Client: My target is Immunity protein 50 from Bacillota: MGLLLEKTEFELDIQTKDSAFFVSPGDDRDGLQYSIECSFKNKEFEGANVSPALIINWIETNVKKFENLVNLNFEVETVEEADKREDTFYVVEHEPLENYKLTVLEIQNDKAHIKCIGTAIIDGYSVPYTTGEFEIDCWLPIITNQNDWAKFDL

My starting design is a 67-residue minibinder: SLEKLIELLEQIIETYAIYRFAARRFKESGEDLDDFFAMKKYKNKLLRLIRIFKKELVRYIREIRRR

Backbone model:
């Protein structure tokens, strides 16, 4: 479980508040919103040592219970939409995602099992910029209040 | 342009100050979750501004070299 970026596998870093499935009441709806962050352990990729990271900002839903987040899908198809949402993938720079699909697969034992597939910008300074395909499959601590971090020794 | 670079730098400085304040508040509140979200919001805004600034700087340098 972790990240596959092109042909390189990275392990999720679970010793940080920056690997989590956040759930909060939604702003304008009587429902929950969720967001995720994934931080990955350092590894060599294309000649450099990198620690990739994924940020997907708040997704509004109409569901009122954690259990009903299971099987939700959220998709962003353009870099312009990802940039407006501030959804990013870090390799050497926090670049907006080119596209992604995020699925909540399971919720068990205060963790959420997520899958995220998409395309990340690798070198955003070249013209055209270079990209890479990624797949993330991992379990994230569910954080809804400050006491939840202690459950995971954070 | 140079004017755009200066404008972006001013936004970065302002956003960094807000981020630093939010980070301090998060620690002083005993890791309150709402303060955590505020800190992360401004961190993400700061990182986006820094990325835009760096890309504009590279564009500016490339334009100068065409002369």
């Amino acid at each position: 479980m972790g990240l596959l970026l092109e042909k390189t596998e990275f392990e999720l870093d679970i010793q940080t508040k920056d690997s989590a499935f956040f759930v909060s009441p939604g702003d304008d709806r009587d429902g929950l919103q969720y967001s995720i962050e994934c931080s990955f352990k350092n590894k060599e990729f294309e000649g450099a040592n990198v620690s990739p990271a994924l940020i997907i900002n708040w997704i509004e839903t109409n569901v009122k219970k954690f259990e009903n987040l299971v099987n939700l899908n959220f998709e962003v198809e353009t870099v312009e939409e990802a940039d407006k949402r501030e959804d990013t993938f870090y390799v050497v720079e926090h670049e907006p995602l080119e596209n992604y699909k995020l699925t909540v697969l399971e919720i068990q034992n205060d963790k959420a099992h997520i899958k995220c597939i998409g395309t990340a910008i690798i070198d955003g300074y070249s013209v055209p910029y270079t990209t890479g395909e990624f797949e993330i499959d991992c379990w994230l601590p569910i954080i809804t209040n400050q006491n939840d971090w202690a459950k995971f020794d954070l | 342009s140079l004017e755009k670079l200066i404008e972006l730098l001013e936004q970065i400085i302002e956003t960094y100050a807000i981020y630093r304040f939010a980070a301090r508040r998060f620690k002083e509140s005993g890791e309150d979750l709402d303060d955590f979200f505020a800190m992360k919001k401004y961190k993400n805004k700061l990182l986006r501004l820094i990325r835009i600034f760096k890309k504009e700087l590279v564009r500016y340098i490339r334009e100068i070299r065409r002369r």

How does it sit on the target?

Consultant: The structures and outcomes here all come from computational prediction, with nothing measured in an assay. The binder lies mainly along its second helix. At one end, its L33, F36 and F37 cover a patch including the target's F22, W58, I143 and W149, while its F26 and E31 reach the target's K17.

Further along, positive side chains meet an acidic surface. Binder K40 pairs with target D18 and E37, and binder R48 and R51 with target D83. The binder's K54 and K55 pair with the target's E93 and E95, respectively, and both rest against its Y125.

Client: In the first round, how do K40L and R48K change affinity?

Consultant: They probably lower it greatly. Leucine at 40 touches target F22 but gives up the salt bridges to D18 and E37. Lysine at 48 keeps the bridge to target D83. The binder shifts, and its K43 takes over the abandoned acids. Losing K40 seems the likelier cause, though the replacements are not separated.

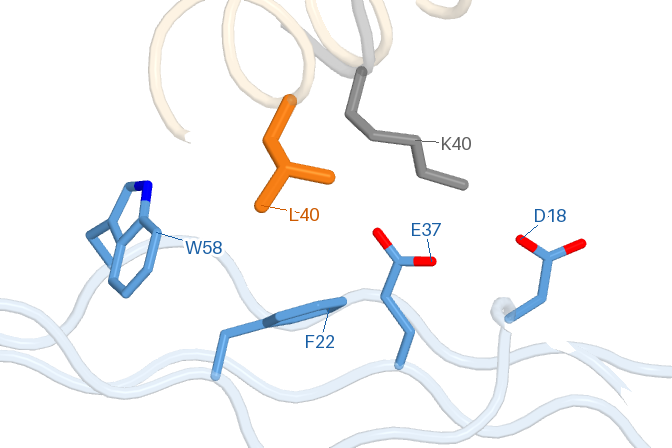
Binder K40L is shown with target D18, F22, E37 and W58, with the old side chain gray, the new one orange and target residues blue. Here and below, any dashes link polar atoms that lie close in one sampled model; only those that persist from model to model count as bonds in the text.

Client: Would ordering L47V with K55E give me a better binder?

Consultant: No, a much worse one is predicted. Valine at 47 still touches target H94, as leucine does. Glutamate at 55, however, loses the packing against target G124 and Y125 and puts a negative charge beside E95, its former salt-bridge partner. That repulsion plausibly does much of the harm.

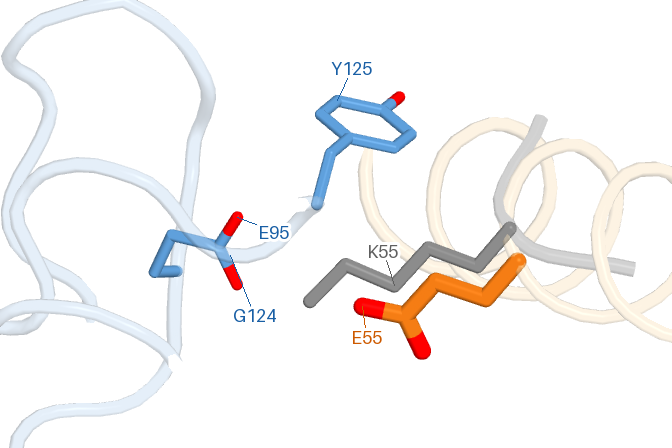
Binder K55E is shown with target E95, G124 and Y125.

Client: How would you classify D32Q with L33Y: enhancing, neutral or detrimental?

Consultant: Detrimental, by prediction. Position 32 gives up only a marginal contact with target Q146. L33 nestles among target I143, T144, N145 and W149, whereas tyrosine touches P25 and T144 and hydrogen-bonds to the T144 backbone. The larger ring may fit this spot less well.

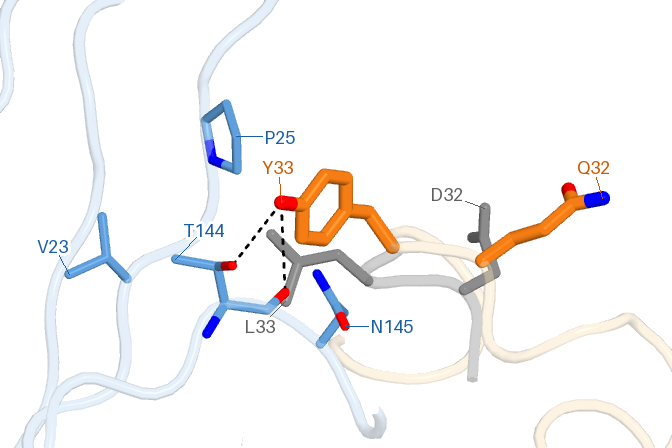
Binder L33Y and D32Q appear with target V23, P25, T144 and N145, the old binder overlaid on the new pose.

Client: Is E31D with K40D an upgrade over the working design?

Consultant: No, it is a large predicted downgrade, with no reliable placement of the binder. In the working design, E31 pairs with target K17, and K40 with target D18 and E37. Aspartate shortens the reach at 31 and would presumably repel both acids at 40.

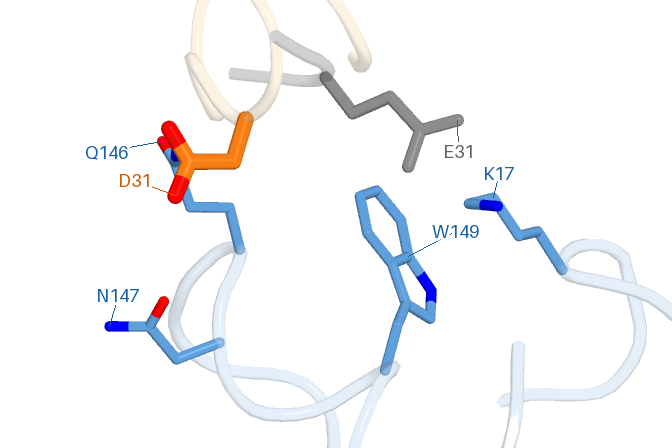
Binder E31D is overlaid on the earlier pose near target K17, Q146, N147 and W149.

Client: Do N44S, R48E and K55E disrupt association with the target?

Consultant: Yes, severe disruption is predicted, and the binding position becomes uncertain. Binder N44 only grazes the surface, but R48 and K55 pair with target D83 and E95. Reversing both charges likely turns attraction into repulsion. The starting sequence remains the working design.

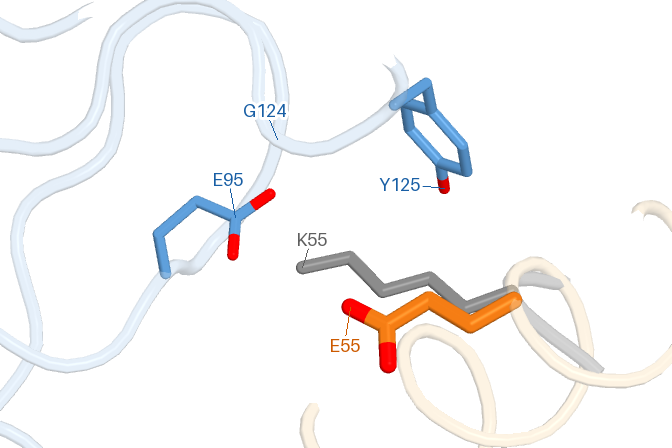
Binder K55E is overlaid on the earlier pose near target E95, G124 and Y125.

Client: What do S1G, E31G and R48I do to affinity?

Consultant: They probably raise it, and all three enter the working design. Isoleucine at 48 trades the salt bridge with target D83 for packing against E86 and T88. Nearby, binder N44 gains a hydrogen bond to the backbone of target E86, and binder K45 a salt bridge to its side chain.

Position 1 has no lasting contact either way, and glycine at 31 loses the bridge to target K17. A compact, branched residue at 48 may help the helix settle against the target, but this round cannot credit one replacement.

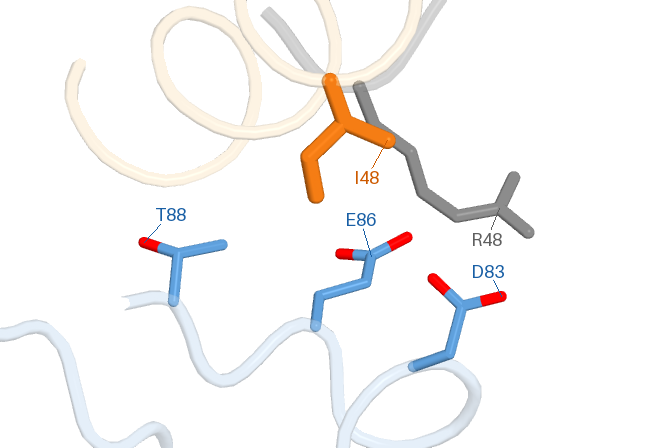
Binder R48I is shown with target D83, E86 and T88.

Client: Would I get a better binder by ordering K40L with K55L?

Consultant: No, expect a far worse one, with no convincing bound arrangement. The lysines pair with target D18, E37 and E95. Leucine offers hydrocarbon surface but no charge, which suggests that packing alone cannot replace those salt bridges.

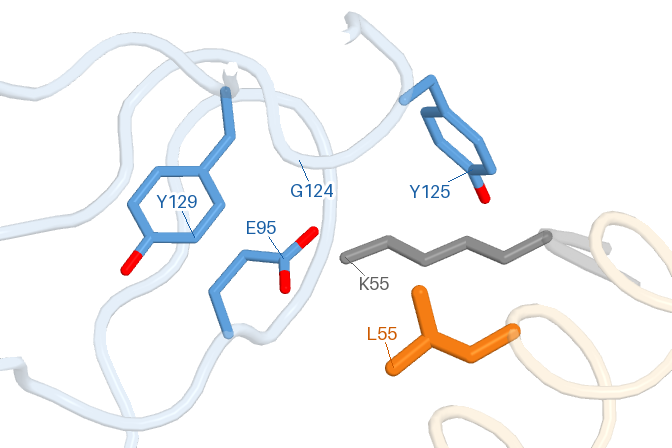
Binder K55L is shown with target E95, G124, Y125 and Y129.

Client: Which class do F37Y, L47A and I48E fall into together?

Consultant: Strongly detrimental in the prediction, and the new contacts are too uncertain to read. Binder F37 lies against target F22 and W58, where an added hydroxyl may be awkward. Alanine at 47 offers target H94 less surface, and glutamate at 48 would put an acid against target E86. Their separate costs are unknown.

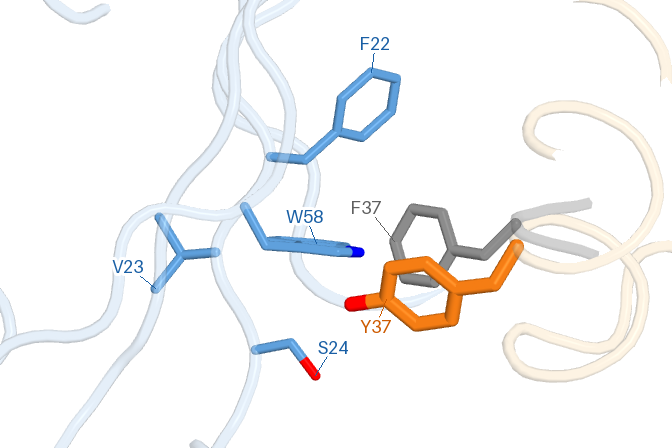
Binder F37Y is overlaid on the earlier pose near target F22, V23, S24 and W58.

Client: Are F36I, I48L and K55Q an upgrade?

Consultant: No, they are a steep predicted downgrade, without a trustworthy pose. They remove the aromatic ring that meets target K17, F22 and W149, change the branching against target E86 and T88, and neutralize the partner of target E95. Any of these could matter.

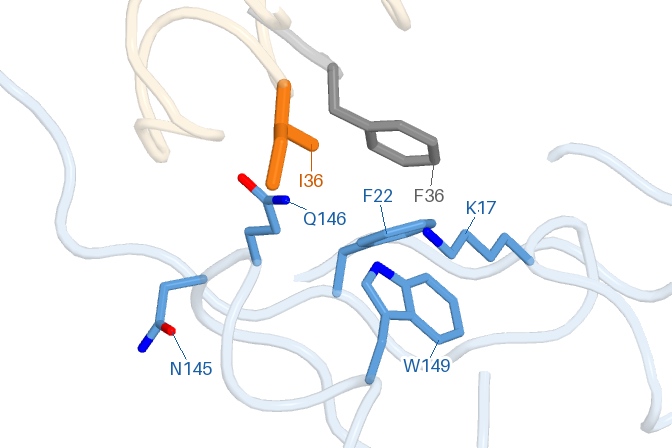
Binder F36I is shown with target K17, F22, N145, Q146 and W149.

Client: Does L47G with I48R disrupt association?

Consultant: Yes, modelled association suffers badly. Glycine at 47 keeps little of leucine's contact with target H94. Arginine at 48 regains the bridge to target D83 but leaves T88. Meanwhile, binder R51 loses its own bridge to target D83, and binder K45 loses target E86. The restored salt bridge may come at its neighbours' expense.

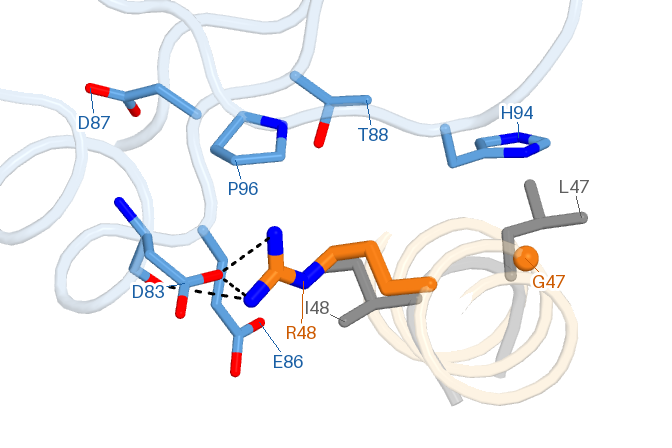
Binder I48R and L47G appear with target D83, E86, T88 and H94.

Client: How does affinity respond to L33T, K45Y and I48N?

Consultant: It probably falls sharply. Threonine at 33 keeps target N145 but loses I143 and T144. Tyrosine at 45 forfeits the bridge to target E86, and asparagine at 48 leaves target E86 and T88, merely brushing D83. Binder F36 and K40 also lose contacts, so the damage appears spread along the helix.

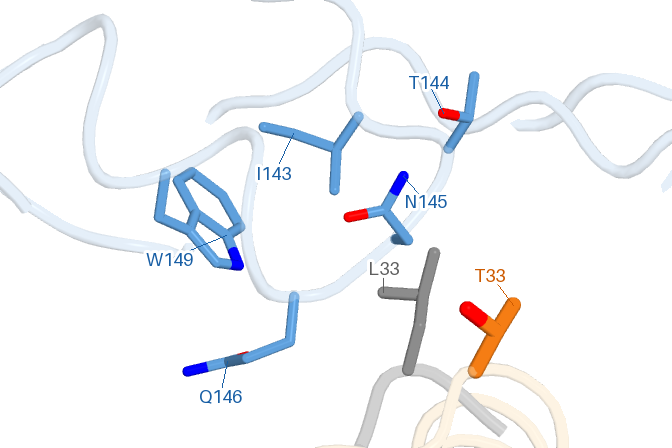
Binder L33T is shown with target I143, T144, N145, Q146 and W149.

Client: Would ordering D32Y, K40E and L47P improve on what I have?

Consultant: No, the predicted binder is much worse and has no dependable placement. D32 hardly meets the target, so the other replacements are more suspect. Glutamate at 40 would face target D18 and E37, and proline at 47, opposite target H94, could distort the binding helix.

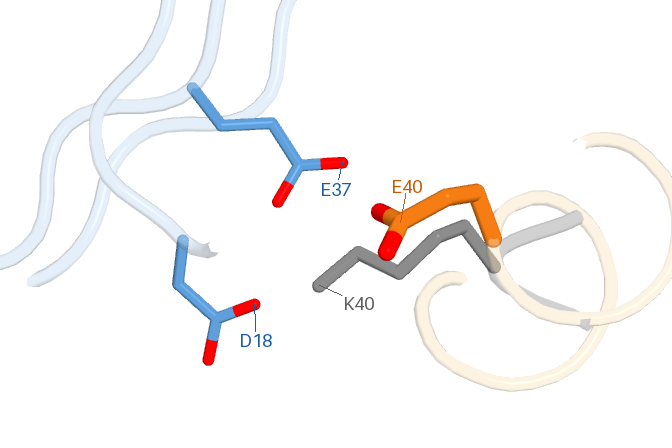
Binder K40E is overlaid on the earlier pose near target D18 and E37.

Client: Is I48Q with R51N enhancing, neutral or detrimental?

Consultant: Detrimental, as computed. Glutamine at 48 still touches target T88 and swaps packing on E86 for a hydrogen bond. Asparagine at 51 keeps the hydrogen bond to the backbone of target H94, but loses the salt bridges to D83 and E95 and the contact with P96. Its new hydrogen bond to target E95 apparently does not make up the difference.

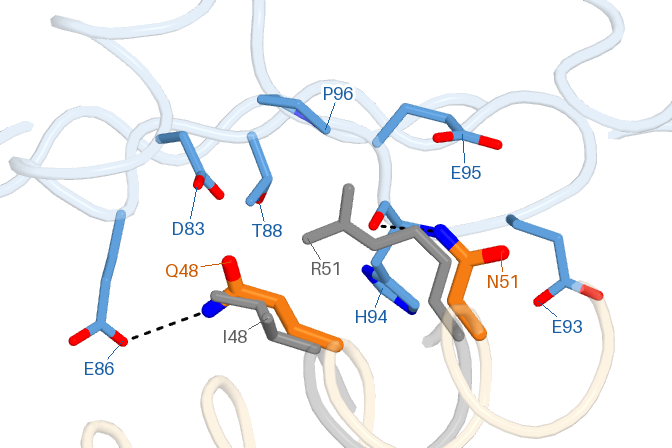
Binder R51N and I48Q appear with target D83, E86, T88, H94 and E95.

Client: Do D32Q, F36W and R51L amount to an upgrade?

Consultant: No, a major downgrade is expected, and the pose is unresolved. Position 32 is peripheral. Tryptophan at 36 may crowd the space phenylalanine fills by target F22 and W149, while leucine at 51 cannot reproduce arginine's bridges to target D83 and E95.

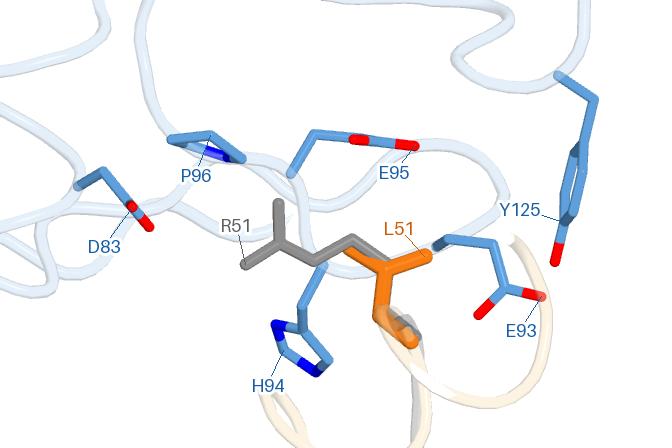
Binder R51L is shown with target D83, E93, H94, E95 and P96.

Client: Does K45R with L47G disrupt association?

Consultant: No, predicted association improves, and both join the working design. Arginine at 45 preserves the salt bridge to target E86, while glycine at 47 almost gives up target H94. Binder N44 now packs against target I55 and hydrogen-bonds to T88, although binder R51 loses target P96.

Removing leucine may let N44 approach more closely. The same N44 contacts appear in the unfavourable L47G and I48R round, however, so any benefit seems to depend on the residues at 45 and 48.

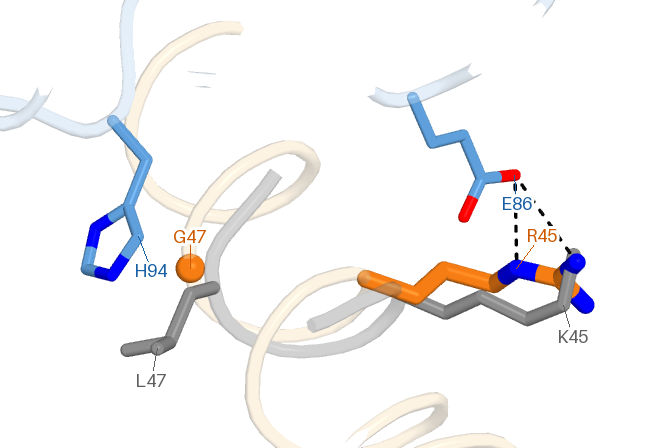
Binder K45R and L47G appear with target E86 and H94.

Client: How do K27E, I52K and I64V change affinity?

Consultant: They probably leave it about the same, so the working design stays. Positions 27 and 64 make no stable target contact before or after. Lysine at 52 adds a bridge to target D83 where isoleucine has no steady contact, but binder K55 loses target E95 and G124. Gain and loss may cancel.

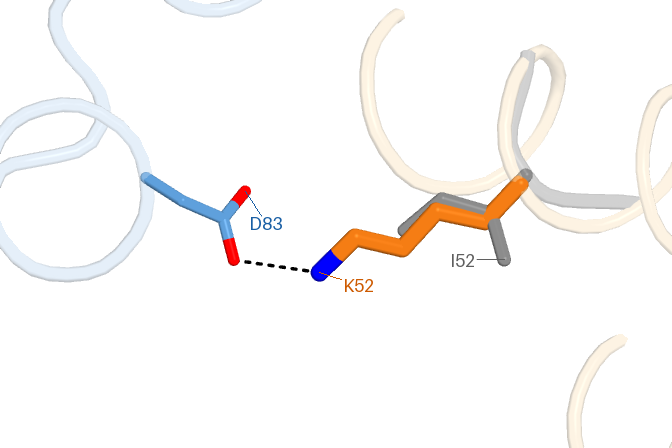
Binder I52K is shown with target D83.

Client: Which design comes out best overall?

Consultant: The predictions favor the one carrying S1G, E31G, K45R, L47G and R48I: GLEKLIELLEQIIETYAIYRFAARRFKESGGDLDDFFAMKKYKNRLGILIRIFKKELVRYIREIRRR

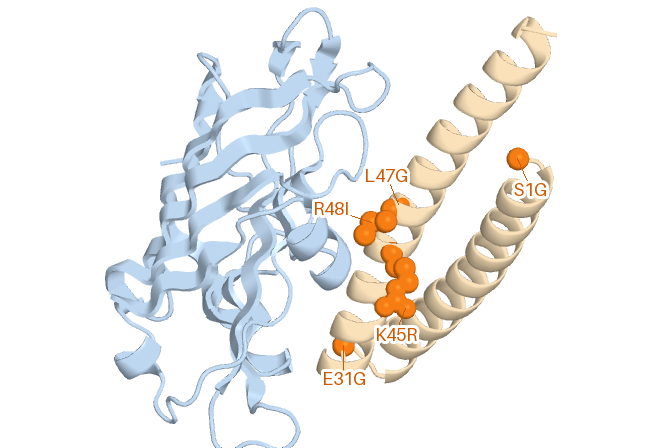
The final complex shows the target in pale blue and the binder in pale orange, with side chains that differ from the start as orange spheres.

Client: What does this target want from a binder?

Consultant: The predictions favor a helix with a hydrophobic end followed by well-placed positive charges. Binder L33, F36 and F37 cover the patch around target F22, W58, I143 and W149, with leucine and phenylalanine faring best. Binder K40 meets target D18 and E37, binder R45 meets target E86, and binder R51, K54 and K55 engage target E93 and E95. Binder K54, K55 and V58 also rest on target Y125.

In the middle, the favored arrangement is isoleucine at 48 against target E86 and T88, with arginine at 45, glycine at 47 and binder N44 reaching target I55 and T88.

The predictions argue against acids at binder positions 40, 48 and 55, removing the charge at 40, 51 or 55, reshaping the hydrophobic end, and proline within the helix. Since every round combines replacements, these preferences for individual positions remain inferences.